# Reshaping a helical minibinder against a DUF2059 protein

A lone tyrosine marks one end of a largely helical site on the DUF2059 domain-containing protein from Zoogloea sp. Facing the site is a 63-residue minibinder with two helices.

Target sequence: MKHVSLLVATLLLGTSAFAAPPSTESLNQLLVATRMERSIGVAQQSLEQAVRNSINQGLQGKALTPQGQKVVDKFNSEAGAIIRKEINWADLKGAYMKLYAETFTQEEVDGLLAFYRSPAGVALLEKMPQVTQKSAAITQQRIAPLVEKLKASMAKTVEDAKAAK

Starting binder: SRERAERLREFLDRVLEGSEDIPVPAAEIGDHFGFPDARRLAARLVRKLLEVAKVLYDLIDDD

Predicted structure:
């Protein structure tokens, strides 16, 4: 009687305390169902384009000398390499697999997978580019004051560093 | 000269204004995908952008 009671209590406590993480297969299916690889690729391309647009806005249609164009080409290539090294599916997939395994239960992953495969989930995924584009415009309006505050803070930091001997 | 320094600052301000999209994509990557270095990546890109812009200012074909 005591040995059976201890074993049962240990099994119940042990199973509750050590719930298995989501299976690798279910996490792979969730990443596919959410179109994660495609989404990271779009984010990568958007960031590369934003870098190019910044230079073009500074120029405002003015031409560069041939040497200036070489400098831009080299910079765009180097910026692209930095972006692709930091934002690539091969490296990020493993990190997301680990993060999701540490964050979600198997039941939650199963529920998310069922949602993203549902008509509502598919509609969300197909329409999110439009929502994201509108959200980026809204976010830009909110971030513009933050950028101005950052400029002021950096100027103050430089001023404080100059005042410090 | 003060005149060149003011025109350079105006050029850099335009480049920096155009770079407002860089923080947004990097923040979206970081928030949506949990990318821990997204803010650092954005800051690094903006710094490199401003450095190259200083060089480009003297390479604009005004003629």
């Amino acid at each position: 009687m005591k040995h059976v009671s201890l074993l049962v209590a240990t099994l119940l406590l042990g199973t509750s305390a050590f719930a298995a993480p989501p299976s690798t297969e279910s996490l792979n299916q969730l990443l596919v169902a959410t179109r994660m690889e495609r989404s990271i690729g779009v984010a990568q391309q958007s960031l590369e384009q934003a870098v190019r647009n910044s230079i073009n806005q500074g120029l405002q249609g003015k031409a560069l000398t041939p040497q200036g164009q070489k400098v831009v080409d080299k910079f765009n290539s180097e910026a692209g390499a930095i972006i692709r090294k930091e934002i690539n599916w091969a490296d990020l997939k493993g990190a997301y697999m680990k993060l999701y395994a540490e964050t979600f239960t198997q039941e939650e992953v199963d529920g998310l997978l069922a949602f993203y495969r549902s008509p509502a989930g598919v509609a969300l995924l197909e329409k999110m580019p439009q929502v994201t584009q509108k959200s980026a415009a809204i976010t830009q309006q909110r971030i513009a004051p933050l950028v101005e505050k950052l400029k002021a803070s950096m100027a103050k930091t430089v001023e404080d560093a100059k005042a410090a001997k | 000269s003060r005149e060149r320094a003011e025109r350079l600052r105006e050029f850099l301000d335009r480049v920096l204004e155009g770079s407002e999209d860089i923080p947004v994509p990097a923040a979206e990557i970081g928030d949506h995908f949990g990318f821990p270095d997204a803010r650092r990546l954005a800051a690094r890109l903006v710094r490199k952008l401003l450095e190259v812009a200083k060089v480009l200012y003297d390479l604009i074909d005004d003629d």

Nothing here is measured in a lab: every structure and outcome is a computer prediction. Each step alters the template, the best design so far. Residues belong to the binder unless identified as the target's.

## F35→L and L59→F

Can a loop phenylalanine and a helix 2 leucine trade identities? Predicted affinity holds steady, and the template stays. The smaller L35 keeps target L92 but loses target E86 and I87. F59, like the leucine, lies against target Q67 and G68 and bonds backbone to backbone with target T65.

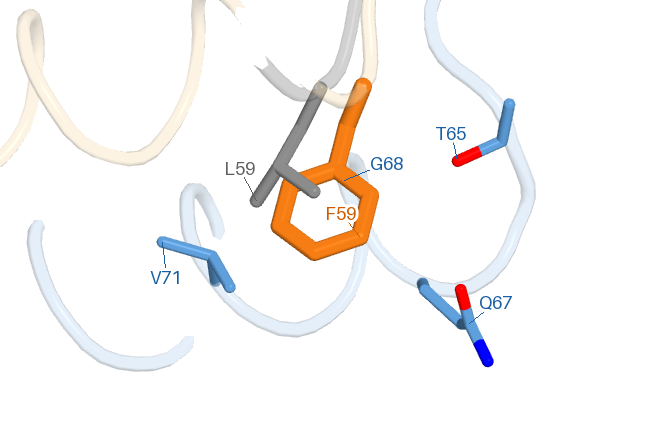
L59→F beside target T65, Q67 and G68, with the old side chain gray, the new one orange and target residues blue. Only one of the repeated predictions is pictured each time, with dashes for its possible hydrogen bonds; the discussion ignores those that don't recur across predictions.

## E17→R, L56→F and I60→V

What about a helix 1 charge reversal with two resized side chains near the C-terminus? Predicted affinity falls sharply, and no reliable pose emerges. In the template, E17 grazes target Q57, I60 meets target L59 and K62, and L56 nestles among target I55, L64, G68, V71 and V72. A ring might crowd that pocket.

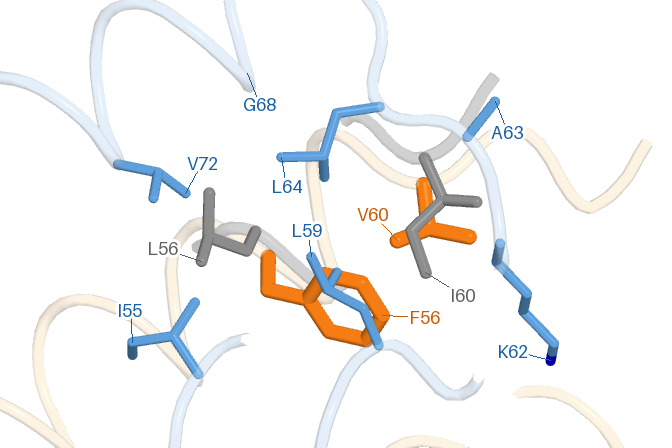
L56→F and I60→V near target I55, L59, K62 and L64.

## I22→F, L49→Y and I60→W

How do aromatic rings fare in both helices and the tail? They bring a steep fall in predicted affinity and leave the binder's placement uncertain. I22 originally rests on target A50 and V51, and L49 on target S54, I55 and F75. These surfaces, or the one beneath I60, may lack room for rings.

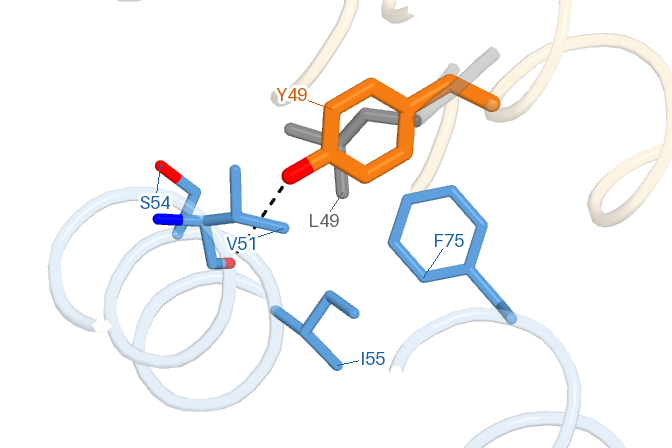
L49→Y among target V51, S54, I55 and F75.

## L16→A and E20→K

Does trimming a leucine and reversing a charge in helix 1 matter? Predicted affinity barely moves, so neither change is kept. Neither position steadily touches the target before or after, which probably explains the tolerance.

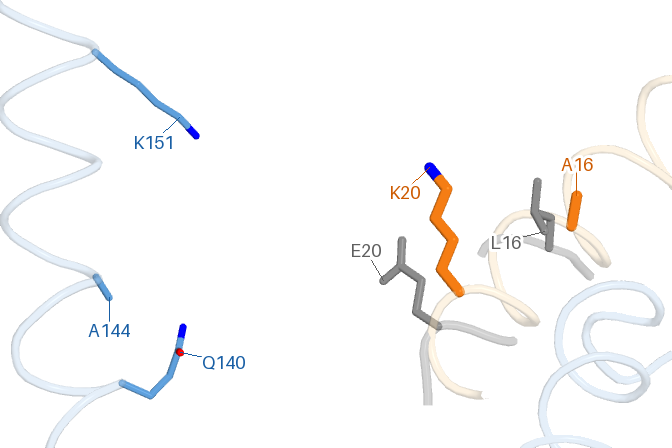
E20→K and L16→A with target Q140, A144 and K151.

## E20→D, I22→A and F35→A

What comes of shorter side chains in helix 1 and the connecting loop? Predicted affinity falls. Position 20 stays out of contact, but A22 only brushes target A50, and A35 gives up target E86, I87 and L92. The binder also shifts, plausibly because it has lost hydrophobic support.

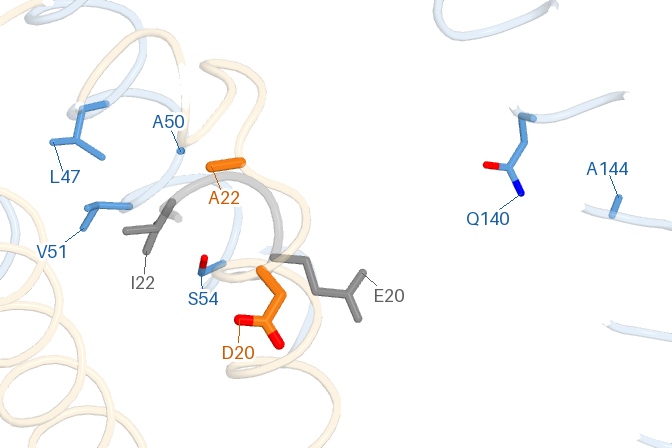
I22→A and E20→D with target L47, A50, V51 and S54.

## R14→Y, G18→I and V52→I

Do the helices suit more hydrophobic residues here? Predicted affinity falls a long way, with no dependable structure to inspect. In the template, R14 hydrogen-bonds to the backbone of target G58, the G18 backbone bonds to target S54, and V52 touches target F75. Replacing glycine could obstruct that close approach, though no change is isolated.

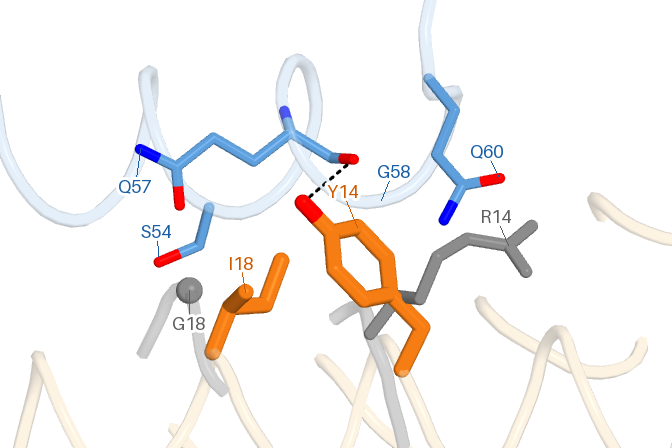
R14→Y and G18→I beside target S54, Q57, G58 and Q60.

## F11→V, F33→L and I60→Y

What if helix 1 loses two rings and the tail gains one? The fall in predicted affinity is large, and the pose is unresolved. F11 normally covers target G58 and L59, while F33 sits among target M36, S39, I40 and Y96. Smaller residues may leave gaps, and Y60 may fit poorly.

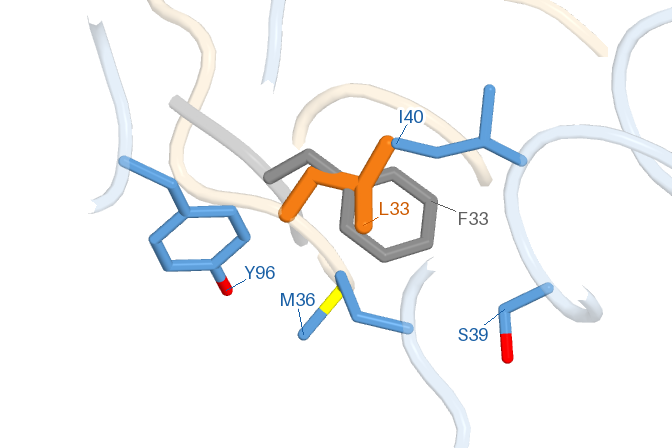
F33→L among target M36, S39, I40 and Y96.

## L56→M, L59→Y and I60→W

How does a bulkier C-terminal end perform? Predicted affinity falls sharply. M56 loses target G68 and V71 while gaining target L59, Y59 adds target V71, and W60 keeps the isoleucine's partners. So much contact survives that the size of the fall goes unexplained.

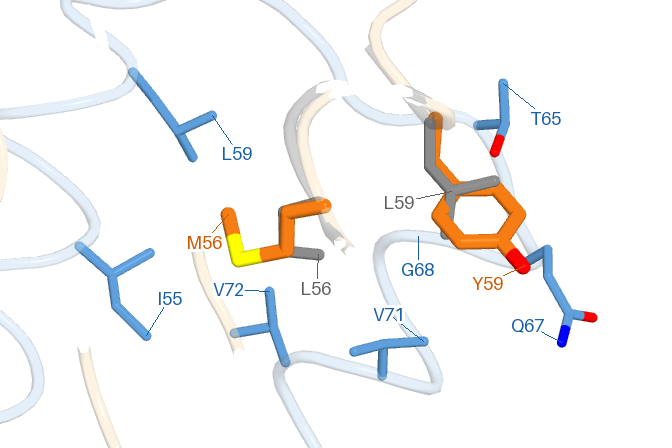
L56→M and L59→Y near target I55, G68 and V71, with the old binder laid onto the new pose.

## L59→Y and D61→P

What if that tyrosine comes with a tail proline? Predicted affinity is essentially unchanged, and the template stands. Y59 retains the backbone pairing with target T65. Proline, which has no amide hydrogen, loses the backbone bond to target A63 and leans on target T65. Tyrosine's tolerance here suggests that M56 or W60 drives the previous fall.

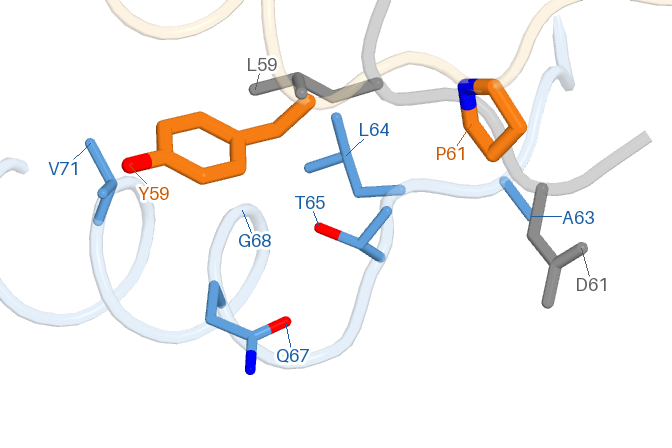
L59→Y and D61→P along target A63, T65, Q67 and G68.

## V24→A, V52→A and I60→V

What happens when three hydrophobic side chains shrink? There is a fall in predicted affinity. Position 24 remains off the interface and A52 still reaches target F75, but V60 loses target L59. Thinner packing may outweigh a new salt bridge between binder K48 and target E78.

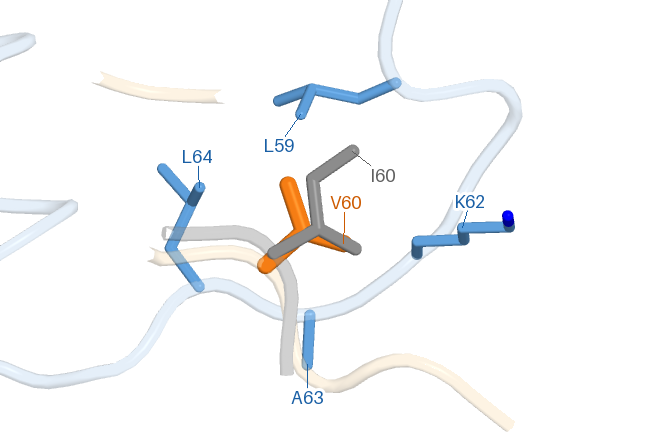
I60→V beside target L59, K62, A63 and L64.

## L16→D, V24→N and V52→I

How do polar residues in helix 1 combine with an isoleucine in helix 2? Predicted affinity falls steeply, leaving no trustworthy pose. L16 and V24 have no steady target partners, so aspartate and asparagine, both poor helix formers, might destabilize the binder itself. Alternatively, I52 may sit badly against target F75.

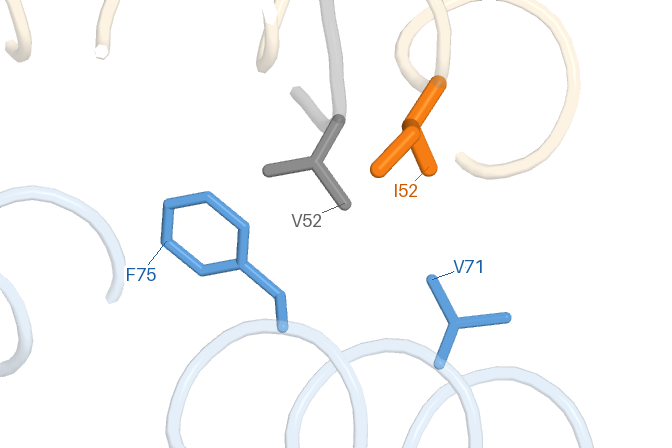
V52→I near target V71 and F75, with the variant laid onto the template's pose.

## R2→D, D21→E and D61→P

Does the tail proline behave differently alongside two changes in helix 1? This time predicted affinity falls. Position 2 has no steady partner, E21 skims target N53 as well as A50, and P61 again loses the bond to target A63. That loss is tolerated earlier, so the contacts offer no clear cause.

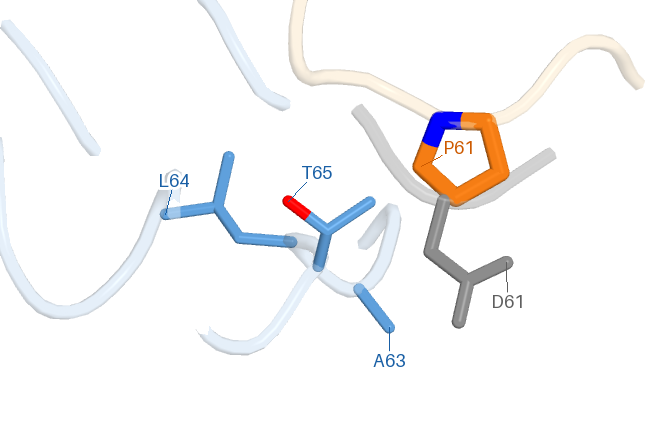
D61→P beside target A63, L64 and T65, with the old binder laid onto the new pose.

## F11→T, R14→Q and V15→A

What follows from paring down a cluster on helix 1? Predicted affinity falls heavily, and the binder cannot be placed reliably. The original trio gathers around target G58, with F11 also on target L59 and R14 on target Q60. Glycine offers no side chain, so covering it may require large binder residues.

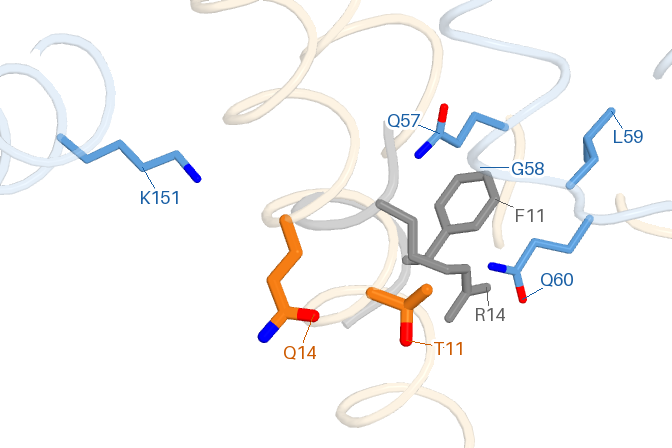
R14→Q and F11→T near target G58, L59 and Q60, with the variant laid onto the template's pose.

## G34→M, R44→I and V52→L

How does extra hydrophobic surface in the loop and helix 2 fare? Predicted affinity falls. M34, like the glycine, hardly reaches target Y96. I44 forfeits the salt bridge to target E86, although binder R40 takes it up. L52 adds target I55 while binder L56 loses target I55 and V71, hinting that these neighbors compete for space.

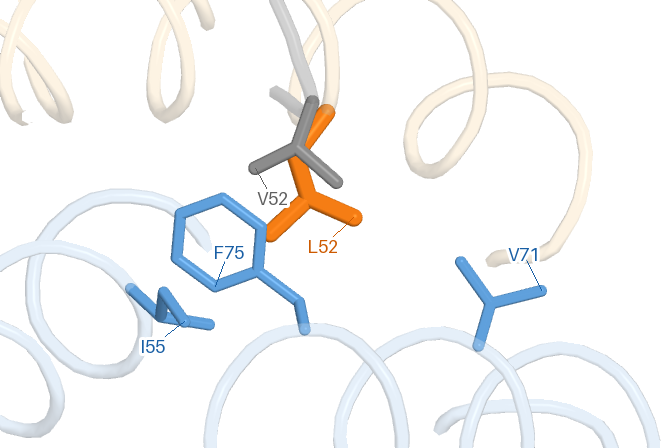
V52→L among target I55, V71 and F75.

## D21→E and L49→T

What does a longer acid in helix 1 do alongside a threonine in helix 2? Predicted affinity rises, and this design becomes the template. Where D21 only grazes target A50, E21 hydrogen-bonds to target N53. T49 keeps target I55 but releases target S54 and F75, and binder L45 gains target V51. The smaller residue may let the helices settle better, though neither change is tested alone.

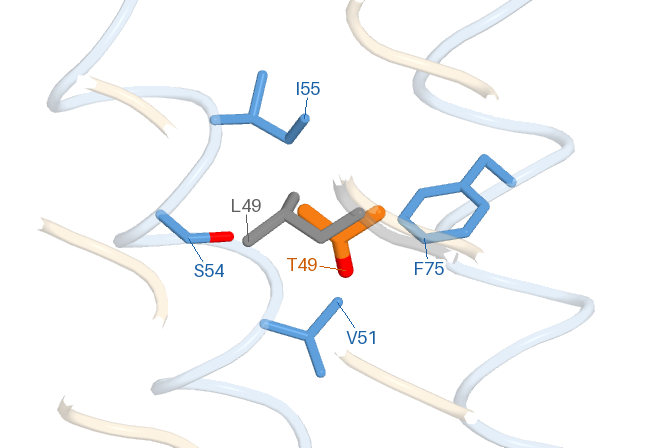
L49→T among target V51, S54, I55 and F75.

## F11→L, H32→R and F35→N

Can other side chains replace three rings in helix 1 and the loop? A large fall in predicted affinity follows, without a credible pose. In the template, the H32 backbone bonds to target Y96, and F35 lies on target E86 and I87. Polar asparagine may suit that patch poorly, and L11 may cover less of target G58 and L59.

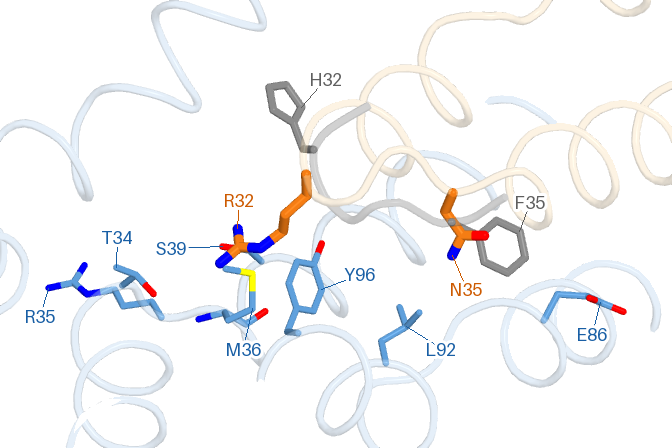
H32→R and F35→N near target M36, E86, L92 and Y96, with the variant laid onto the template's pose.

## E21→P and F33→H

What do a proline and a histidine bring to helix 1? Predicted affinity falls. P21 loses the hydrogen bond to target N53, and H33 loses the phenylalanine's hold on target M36, S39, I40 and Y96. The polar ring probably suits this greasy pocket less well, and proline may also distort the helix.

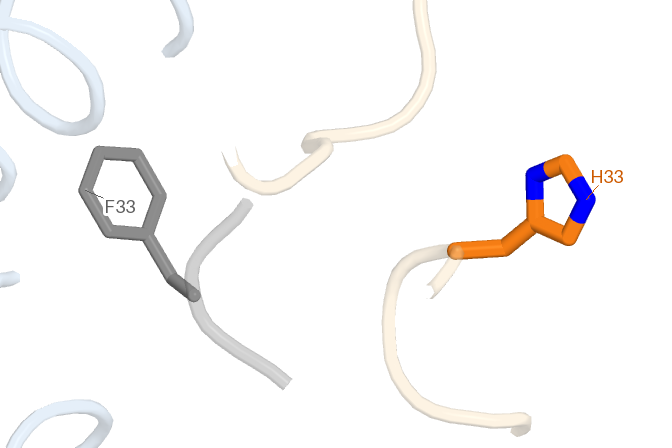
F33→H with the old binder laid onto the new pose and no target residue close enough to draw.

## P25→V, G30→A and D61→E

What if helix 1 sheds a proline and a glycine while a tail acid lengthens? Predicted affinity rises, and all three changes are kept. V25 touches target S46 and L47 just as the proline does, and position 30 stays out of contact, so any benefit there may come from a steadier helix. E61 preserves the backbone bond to target A63 and extends its packing to target L64 and T65. The credit cannot be divided.

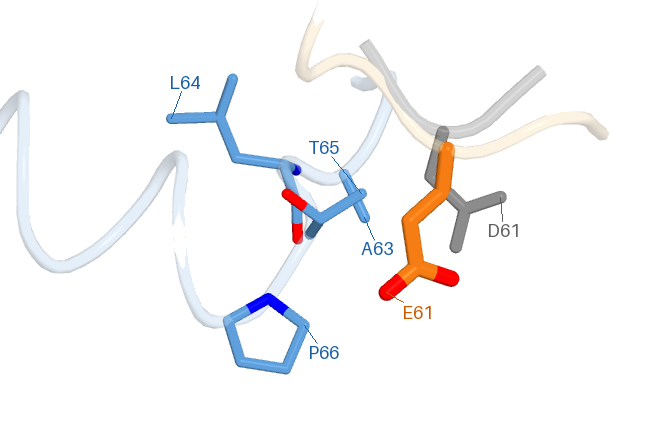
D61→E beside target A63, L64, T65 and P66.

## The resulting binder

The best design carries D21→E, P25→V, G30→A, L49→T and D61→E. Its predicted affinity is far above the starting binder's, and its interface is modelled with confidence.

Final binder: SRERAERLREFLDRVLEGSEEIPVVAAEIADHFGFPDARRLAARLVRKTLEVAKVLYDLIEDD

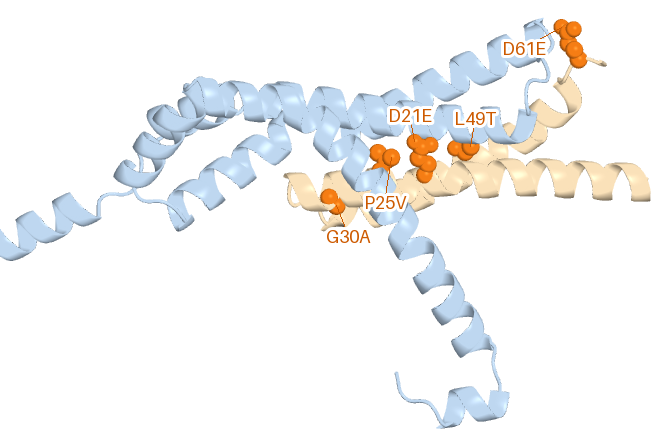
The final complex, with the target pale blue, the binder pale orange and side chains that differ from the start as orange spheres.

## What this target wants

The predictions favor a long, closely fitted hydrophobic face, although grouped changes make each position's role an inference. They prefer phenylalanine at binder position 11, over target G58 and L59, and at 33, beside target M36 and Y96. Aliphatic residues carry much of the rest: I22 on target A50 and V51, V52 on target F75, L56 between target I55 and V72, and I60 on target L59. Binder I29, L41 and L45 also line this face but are never varied. Position 35 accepts phenylalanine or leucine, and 59 tolerates aromatic rings.

Around that face, the favored design places a small threonine at 49, glutamate at 21 for target N53, and arginines at 14 and 44 for the target's G58 backbone and E86. Its C-terminal end, with glutamate at 61, pairs backbone to backbone with target A63 and T65, and valine and alanine replace proline and glycine at 25 and 30.

The predictions argue against shrinking F11 or F33, cutting I22 and F35 to alanine, adding rings at 22, 49, 56 or 60, and resizing V52 or I60 in either direction.